Q: How does an antibody grip a surface where greasy side chains sit right beside charged and polar ones? That is the problem on UPF0231 protein DLR70_12980 from Vibrio, at a site made of strands with neighbouring loops and helices. The binder is an antibody Fv.

The target sequence: MEFEFIKNTLLGEYAVRCNMEHQIVGRWLQEEIGQDLDKLNQVLVLIDKAEQSPAQEFLWTGREISLLVQGDEITVQDNALAYESEHELETDFALYDSESIAACGREDFVALLTQWQSFIQNQGRL

The starting heavy and light variable domains: VH: EVQLVQSGAEVKKPGSSVKVSCKASGGTFSDYAISWVRQAPGQGLEWMGVILLWNGRTWYAQKFQGRVTITADESTSTAYMELSSLRSEDTAVYYCARGDQYIVSTGFDYWGQGTLVTVSS VL: NFMLTQPHSVSESPGKTVTISCTRSSGKKKIKNVQWYQQRPGSAPTTVIYENDKRPSGVPDRFSGSIDSSSNSASLTISGLKTEDEADYYCQSFDLLLLVYVFGGGTKLTVL

The two are predicted to dock like this:
Amino acid sequence: MEFEFIKNTLLGEYAVRCNMEHQIVGRWLQEEIGQDLDKLNQVLVLIDKAEQSPAQEFLWTGREISLLVQGDEITVQDNALAYESEHELETDFALYDSESIAACGREDFVALLTQWQSFIQNQGRL
Amino acid sequence: EVQLVQSGAEVKKPGSSVKVSCKASGGTFSDYAISWVRQAPGQGLEWMGVILLWNGRTWYAQKFQGRVTITADESTSTAYMELSSLRSEDTAVYYCARGDQYIVSTGFDYWGQGTLVTVSS
Amino acid sequence: NFMLTQPHSVSESPGKTVTISCTRSSGKKKIKNVQWYQQRPGSAPTTVIYENDKRPSGVPDRFSGSIDSSSNSASLTISGLKTEDEADYYCQSFDLLLLVYVFGGGTKLTVL
């Protein structure tokens, strides 16, 4: 997973761009977390709990985008996907639905969040 | 001790609405999710929807989307389910059930006593 | 949605063992994270098994749960049957794709 953090100095806004296969991850971080470090910490705590309880399935519910966390696997999913036709996701979703769903490992996701936290706390300075 | 106490039985006419309450006691209200599950006479359990009590987020089974509204009032520790445009097939016992606000793999740990809603003309 | 299929009824004598199955409908996804609820006539359901094989406090150890990946099914096993075990039993799982809870159709257990 590759990502770039951007500060719009004119508007004072922060943005995130991810690679093609993880576009929804960048959208989730920008739109559901943004600069809310309390929410970011809630997610980090939830990911840590999931690692300690690998059989349990955790759902962090965003306004439009949610996280499904089990063990070391994180799935980022658009809430609207639940209203479409059923289908098996393991083979097909990564190619069609990168704007609607993406999966990544715990280490990559935690690295994203901790680097975002540092970026925000340093007022967009890398 | 955790308890979920629901409002009493109701008799309704087709086309009307019903609002069932579920008062929670024991524990911290905002730490949980409240689901609503119904059971028609002689039938099985059917999940209707959920509210996360911490942030008020709701979502519903597709079958009920547009007819059901789930709300909560933290000051009274009470969740509500309102079902509109009632039909005779909505005659059922309606249960509230408590789950974790994040862990979906553990299901429900406590259930209300149920509220019979009868829809008849 | 997937479906969870249970037998409509099972019966067995006091002191014996009964097993109630819960089969996930055909598809690529495996059954996992199954709860079991007991419902006596006129009463609300109560949890007897969660997370496949765990018992809540107060549930006797003669209640056990298991998963069989080859048949894509879960099972509730009740050993040493007592007349008080006569009830309806429901399996339940969560559909991670649709974000919904799915119940099995229910099984009436008769203890003769």

A: It has to cover the nonpolar patches while leaving each polar group a partner or access to water. All structures and outcomes here are computed, not measured, and real binding may differ. Numbering runs sequentially along each chain, with no antibody scheme, and binder residues are marked heavy or light.

At the start, CDR-H3 lies along a target strand, with backbone hydrogen bonds from heavy Y102 to target L59 and from heavy V104 to target E57. CDR-H2 covers the area around target T61, while the light chain reaches from target Q56 and E57 across to the helical residues A82 and E86.

Q: What does heavy I103K, in CDR-H3, do?

A: It causes a large predicted loss. The isoleucine rests against target Q56 and F58, whereas the lysine variant cannot be placed on the target with any confidence, so there are no new contacts to read. A plausible inference is that the surface by F58 suits a branched nonpolar side chain and makes a charge costly to bury. The starting design remains the current lead.

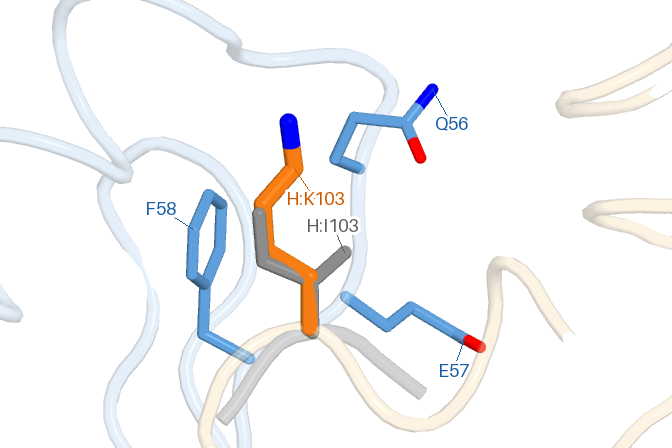
Heavy I103K beside target Q56, E57 and F58, with the old side chain in gray, the new one in orange and target residues in blue. Dashes in these pictures mark polar contacts in a single prediction; the text follows the consensus of the predictions, so the two can differ.

Q: And heavy R57F, in CDR-H2?

A: This variant is a better predicted binder and becomes the current lead. Arginine lies against target T61 and R63 and hydrogen bonds to the backbone of G62. Phenylalanine gives up that bond and lies across T61, G62 and R63. The ring may cover this loop better, and removing a positive charge next to target R63 may also help.

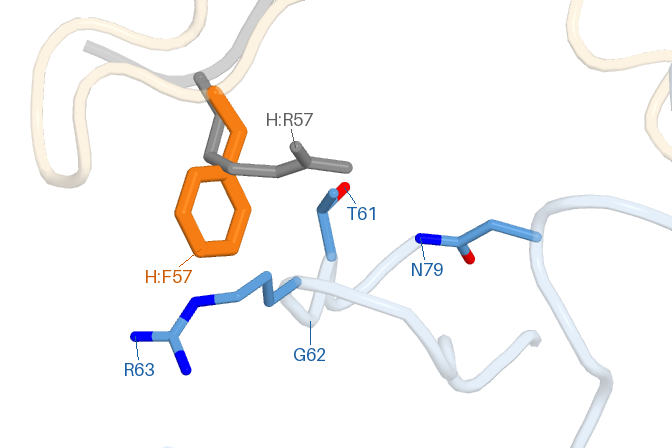
Heavy R57F with target T61, G62, R63 and N79.

Q: In the same loop, how does heavy W54L fare?

A: Predicted binding is improved, and the substitution is carried forward. In the current lead, the tryptophan touches target Q42 and W60. Leucine makes no consistent contact, and a hydrogen bond from heavy Y102 to target Q42 disappears too. These losses do not explain the gain. Perhaps the bulky indole is awkward to accommodate here, but that is conjecture.

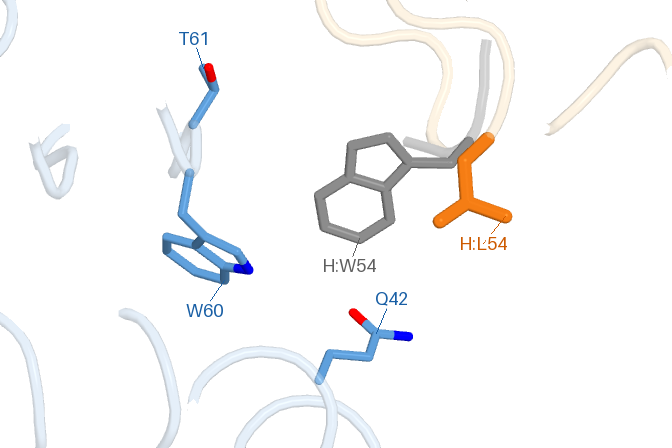
Heavy W54L with target Q42, W60 and T61.

Q: What about light L96A, in CDR-L3?

A: It outperforms the current lead in silico and takes its place. Leucine touches target E57 and L68. Alanine still reaches L68, and its backbone now hydrogen bonds to target Q77. Meanwhile, light L97 loses its own backbone bond to Q77, and light K32 loses its bond to target Q70. The smaller side chain may let the loop settle more comfortably, with less hydrocarbon against the acidic E57.

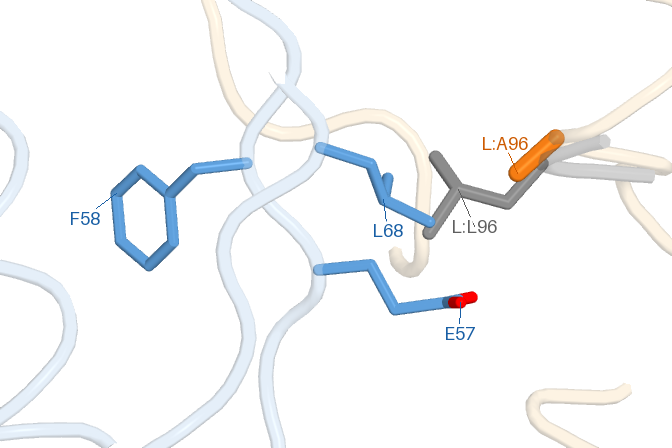
Light L96A with target E57, F58 and L68.

Q: What happens with light F94L, nearby?

A: That variant is a poorer predicted binder, so the phenylalanine stays. The ring only grazes target L59, and leucine has no lasting contact with the target, although heavy L52 gains one with target T61. So small a change at the interface hardly accounts for the loss. The ring may instead support CDR-L3 or the junction between the heavy and light domains.

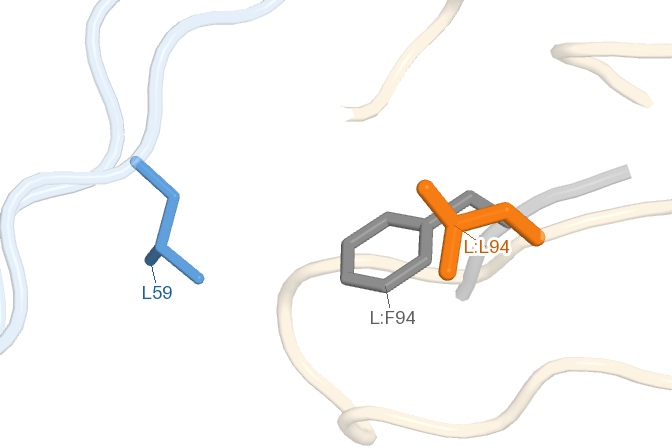
Light F94L with target L59.

Q: Light L97I only moves a branch point in a CDR-L3 side chain. Does that register?

A: Predicted binding is essentially unchanged. Leucine leans on target L89, isoleucine on target L81, and light K32 gains contact with target E57. Trading one nonpolar neighbour for another appears to be an even exchange, and the current lead keeps its leucine.

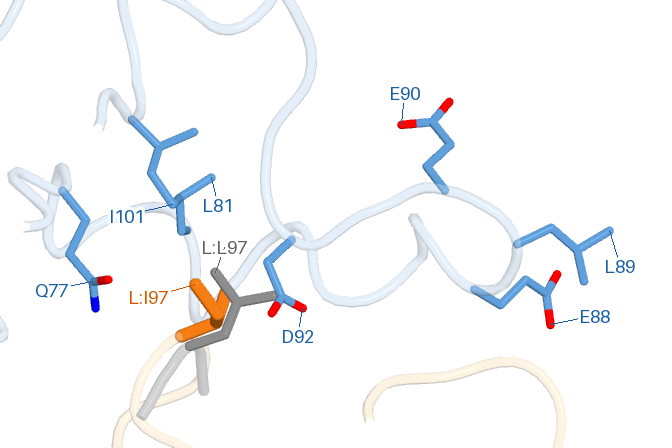
Light L97I among target residues including Q77, L81, L89 and I101.

Q: What comes of combining heavy L52Y in CDR-H2 with heavy T106K in CDR-H3?

A: The pair brings a predicted gain, and both enter the current lead. Heavy L52 only skims target T61, while tyrosine sits against both L59 and T61. Heavy position 106 stays in marginal contact with target Q56 as either threonine or lysine. Nearby, heavy N55 gains hydrogen bonds to the backbone and side chain of target T61, and heavy W59 shifts from target L59 to N79.

The new contacts cluster in CDR-H2, which suggests that the larger ring fills space and helps position its neighbours. Neither substitution appears alone, however, so neither can be given the credit.

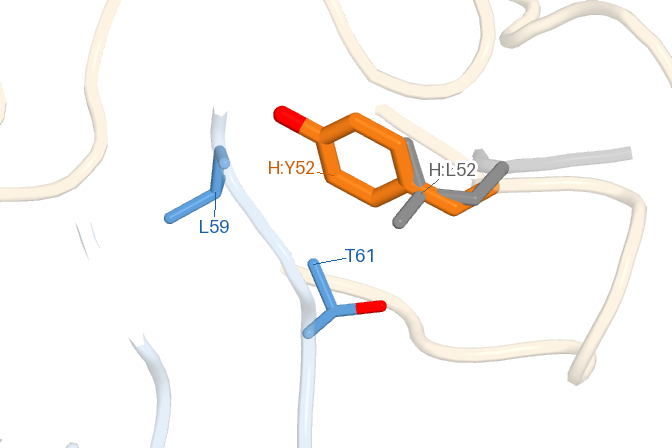
Heavy L52Y with target L59 and T61.

Q: How does an aromatic ring do in CDR-L3, with light L97Y?

A: By the model, it is about as likely to bind, and it is not kept. In the current lead, light L97 only brushes target Q77, A82, L89 and I101. The tyrosine variant makes a backbone hydrogen bond to Q77, while the bond from the light N1 backbone to target E86 is lost. The ring itself seems to add little.

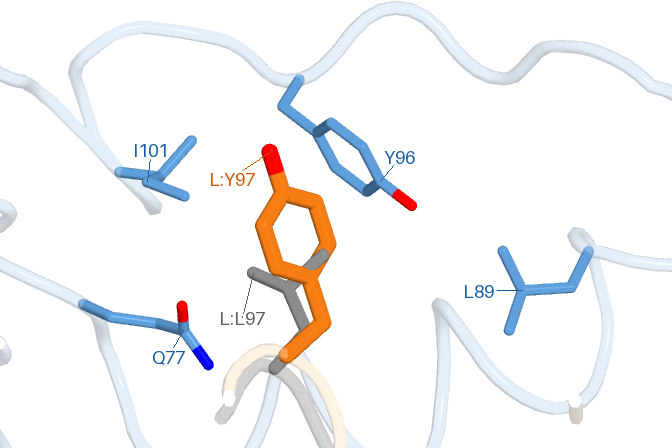
Light L97Y with target Q77, L89, Y96 and I101.

Q: And heavy Q101L, which makes a CDR-H3 side chain nonpolar?

A: There is no clear predicted gain or loss, so glutamine stays. It sits just within reach of target L59 and T61, and leucine is just within reach of L59 alone. The light N1 bond to target E86 and the light L98 contact with target L89 drop out. Added hydrophobicity probably offers little where a side chain covers so little of the target.

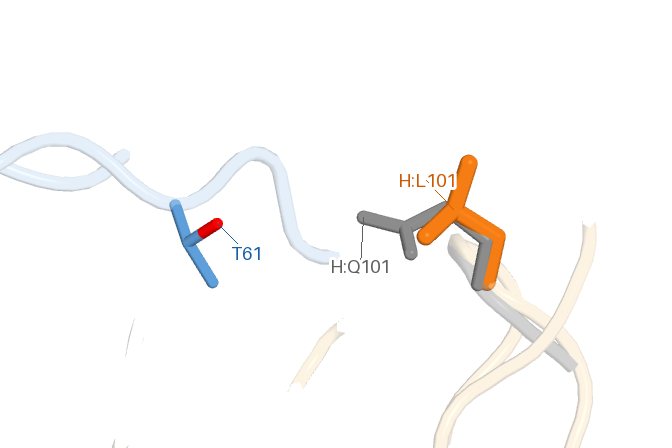
Heavy Q101L with target T61.

Q: Proline restricts the backbone. What does light L97P do?

A: It performs on a par with the current lead in silico and is not adopted. In place of leucine's glancing contacts, proline rests on target L89 and makes a backbone hydrogen bond to target Q77. Heavy S105 also gains a main-chain bond with target E57. With leucine, isoleucine, tyrosine and proline all comparable, this position looks tolerant of shape.

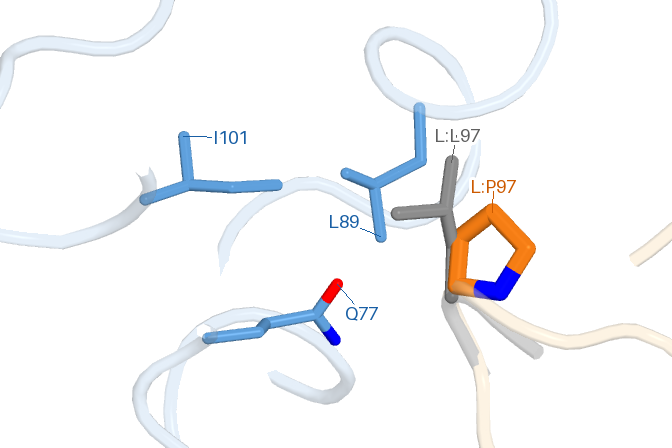
Light L97P with target Q77, L89 and I101.

Q: What if heavy Y102F removes a hydroxyl from CDR-H3?

A: Predicted binding stays level, and tyrosine is retained. Both rings touch target L46 and keep the backbone hydrogen bond with target L59, and phenylalanine also meets target Q42. The hydroxyl appears dispensable.

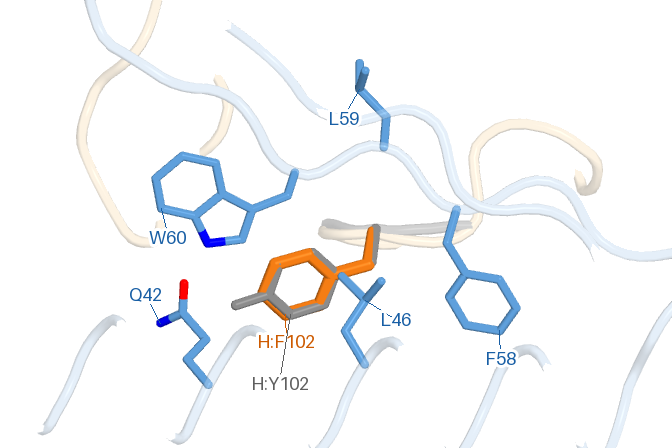
Heavy Y102F with target Q42, L46, F58, L59 and W60.

Q: And heavy Y102M, which removes the ring?

A: It is a comparable predicted binder, leaving the current lead as it is. Methionine preserves the contact with target L46 and the backbone bond with L59, and it reaches target K49, while the light N1 bond to target E86 is lost. Tyrosine, phenylalanine and methionine share the main-chain pairing and some nonpolar bulk against L46, which may be all this position needs.

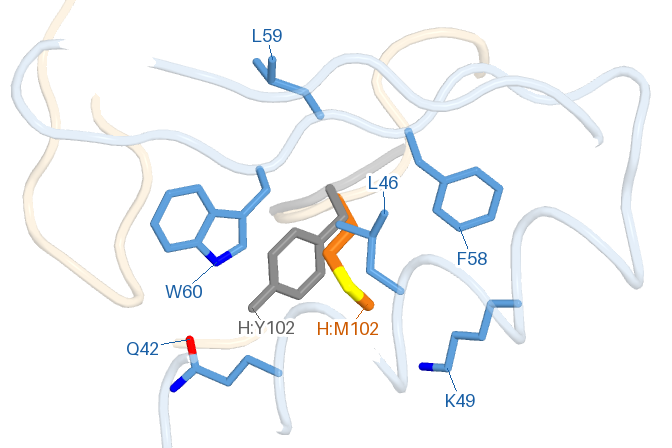
Heavy Y102M with target Q42, L46, K49, F58, L59 and W60.

Q: How does light E51N, in CDR-L2, compare?

A: The prediction hardly moves, and glutamate stays. It lies against target Q56 and hydrogen bonds to it, whereas the shorter asparagine only grazes A55 and Q56. Light K32 also loses its packing against target E57 and its bond to Q70, and light N1 loses its bond to target E86. The contacts alone would suggest a cost. One possibility is that water readily replaces these polar partners.

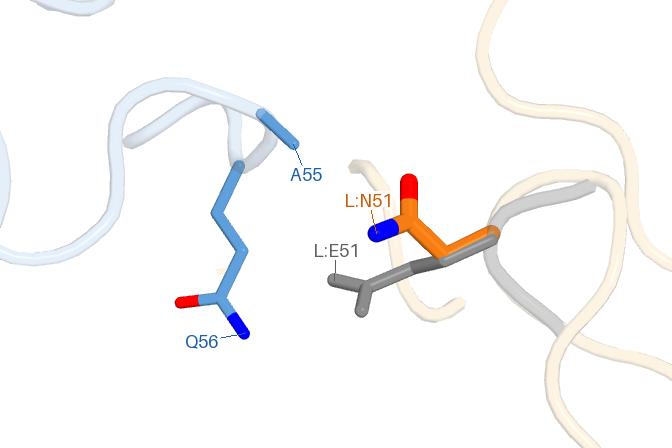
Light E51N with target A55 and Q56.

Q: In CDR-L1, light K32R keeps the positive charge. What is the result?

A: It is neutral for predicted binding and is not carried forward. Arginine reproduces what lysine does, lying against target E57, forming a salt bridge with it and hydrogen bonding to target Q70. The light N1 bond to target E86 is again absent, with no evident penalty.

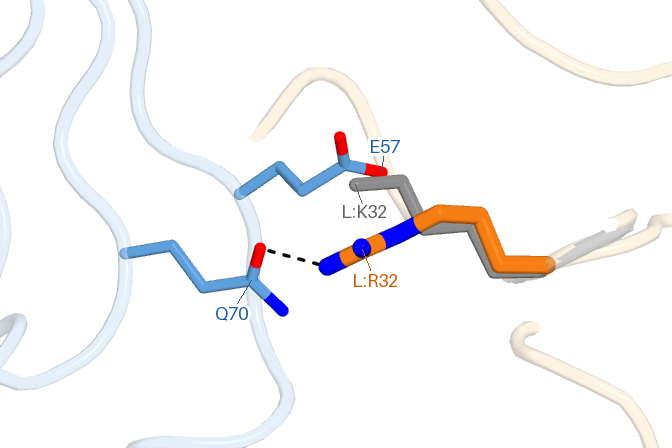
Light K32R with target E57 and Q70.

Q: What about taking that charge away with light K32I?

A: Predicted binding is again about the same, and lysine remains. Isoleucine still sits against target E57 but makes neither the salt bridge nor the bond to Q70. The charge pair therefore seems to bring little net benefit, perhaps because its attraction is offset by the cost of shedding water. Contact with E57 is what lysine, arginine and isoleucine have in common.

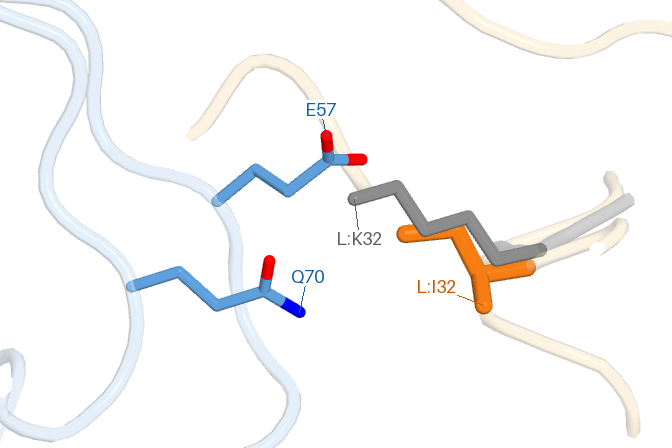
Light K32I with target E57 and Q70.

Q: Does light K28N, in the same loop, change anything?

A: It roughly ties with the current lead in silico and is left out. Lysine is at the fringe of target E90, T91 and D92, and asparagine at the fringe of D92 alone. Light L97 picks up target L81 and S85, light L99 picks up target N79, and light L98 lets go of target L89. Merely being near acidic residues does not seem to make this lysine valuable.

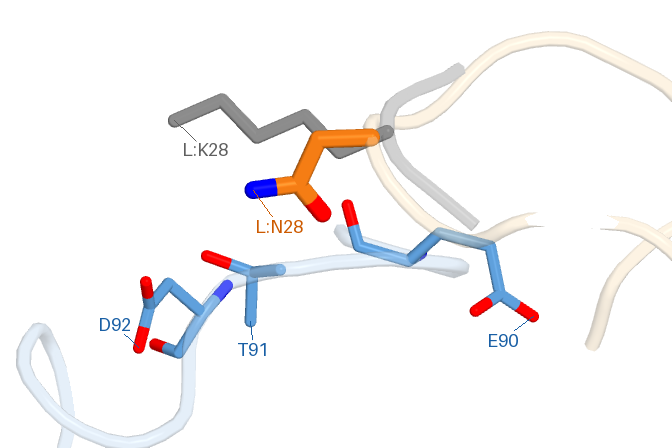
Light K28N with target E90, T91 and D92.

Q: How do heavy Y52A and heavy W59N, both in CDR-H2, do together?

A: Predicted binding is reduced, and neither is kept. Heavy Y52 covers target L59 and T61, while alanine scarcely reaches T61. Heavy W59 lies against target N79, A82 and Y83, while asparagine holds no stable contact. Light L97 gains target L81, and light L98 loses target L89. Removing the broad aromatic surfaces is the likely cause, though the cost cannot be divided between the substitutions.

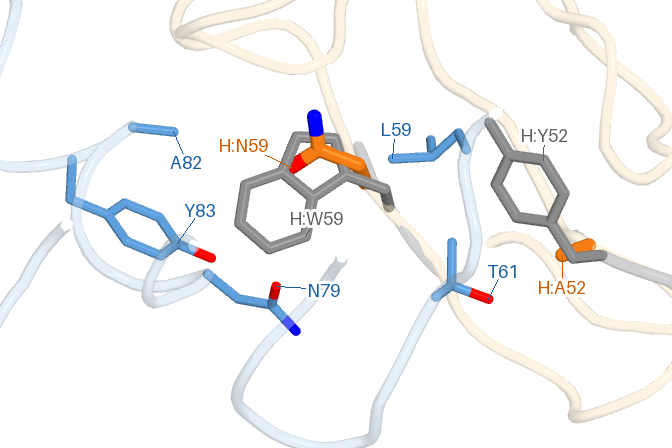
Heavy Y52A and W59N with target L59, T61, N79, A82 and Y83.

Q: Which design ranks highest overall?

A: The one carrying heavy L52Y, W54L, R57F and T106K with light L96A. It is a far better predicted binder than the start, and its interface is modelled with confidence.

Its sequence: VH: EVQLVQSGAEVKKPGSSVKVSCKASGGTFSDYAISWVRQAPGQGLEWMGVIYLLNGFTWYAQKFQGRVTITADESTSTAYMELSSLRSEDTAVYYCARGDQYIVSKGFDYWGQGTLVTVSS VL: NFMLTQPHSVSESPGKTVTISCTRSSGKKKIKNVQWYQQRPGSAPTTVIYENDKRPSGVPDRFSGSIDSSSNSASLTISGLKTEDEADYYCQSFDALLLVYVFGGGTKLTVL

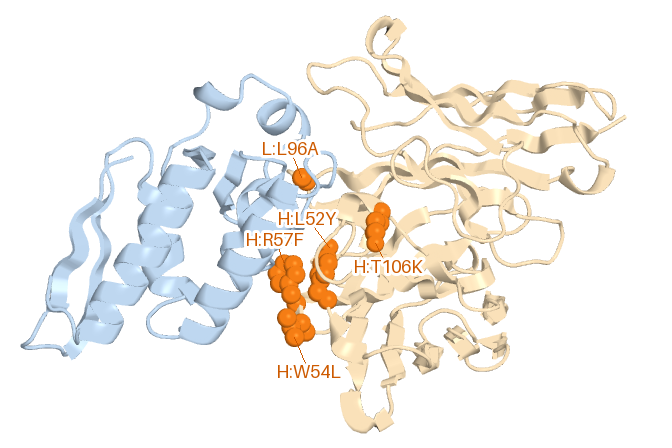
The whole final complex, with the target in pale blue, the binder in pale orange and side chains that differ from the start as orange spheres.

Q: So what does this target want from a binder?

A: The predictions favor a CDR-H3 that pairs its backbone with target E57 and L59 through heavy positions 104 and 102. Heavy 102 can be tyrosine, phenylalanine or methionine against target L46. Heavy 103, against target Q56 and F58, strongly favors isoleucine over lysine.

In CDR-H2, they favor aromatic cover: heavy F57 on target T61, heavy Y52 on L59 and T61, and heavy W59 on N79, A82 and Y83, with the evidence for the latter two coming from paired substitutions. Bulk does not help everywhere, since leucine is preferred to tryptophan at heavy 54, and alanine to leucine at light 96, beside target L68 and Q77.

Light 28, 32, 51 and 97 and heavy 101 tolerate the substitutions examined, even where a salt bridge or hydrogen bond is lost. What the predictions advise against is a positive charge at heavy 103 or 57, replacing light F94 with leucine, and stripping the rings from heavy 52 and 59 together.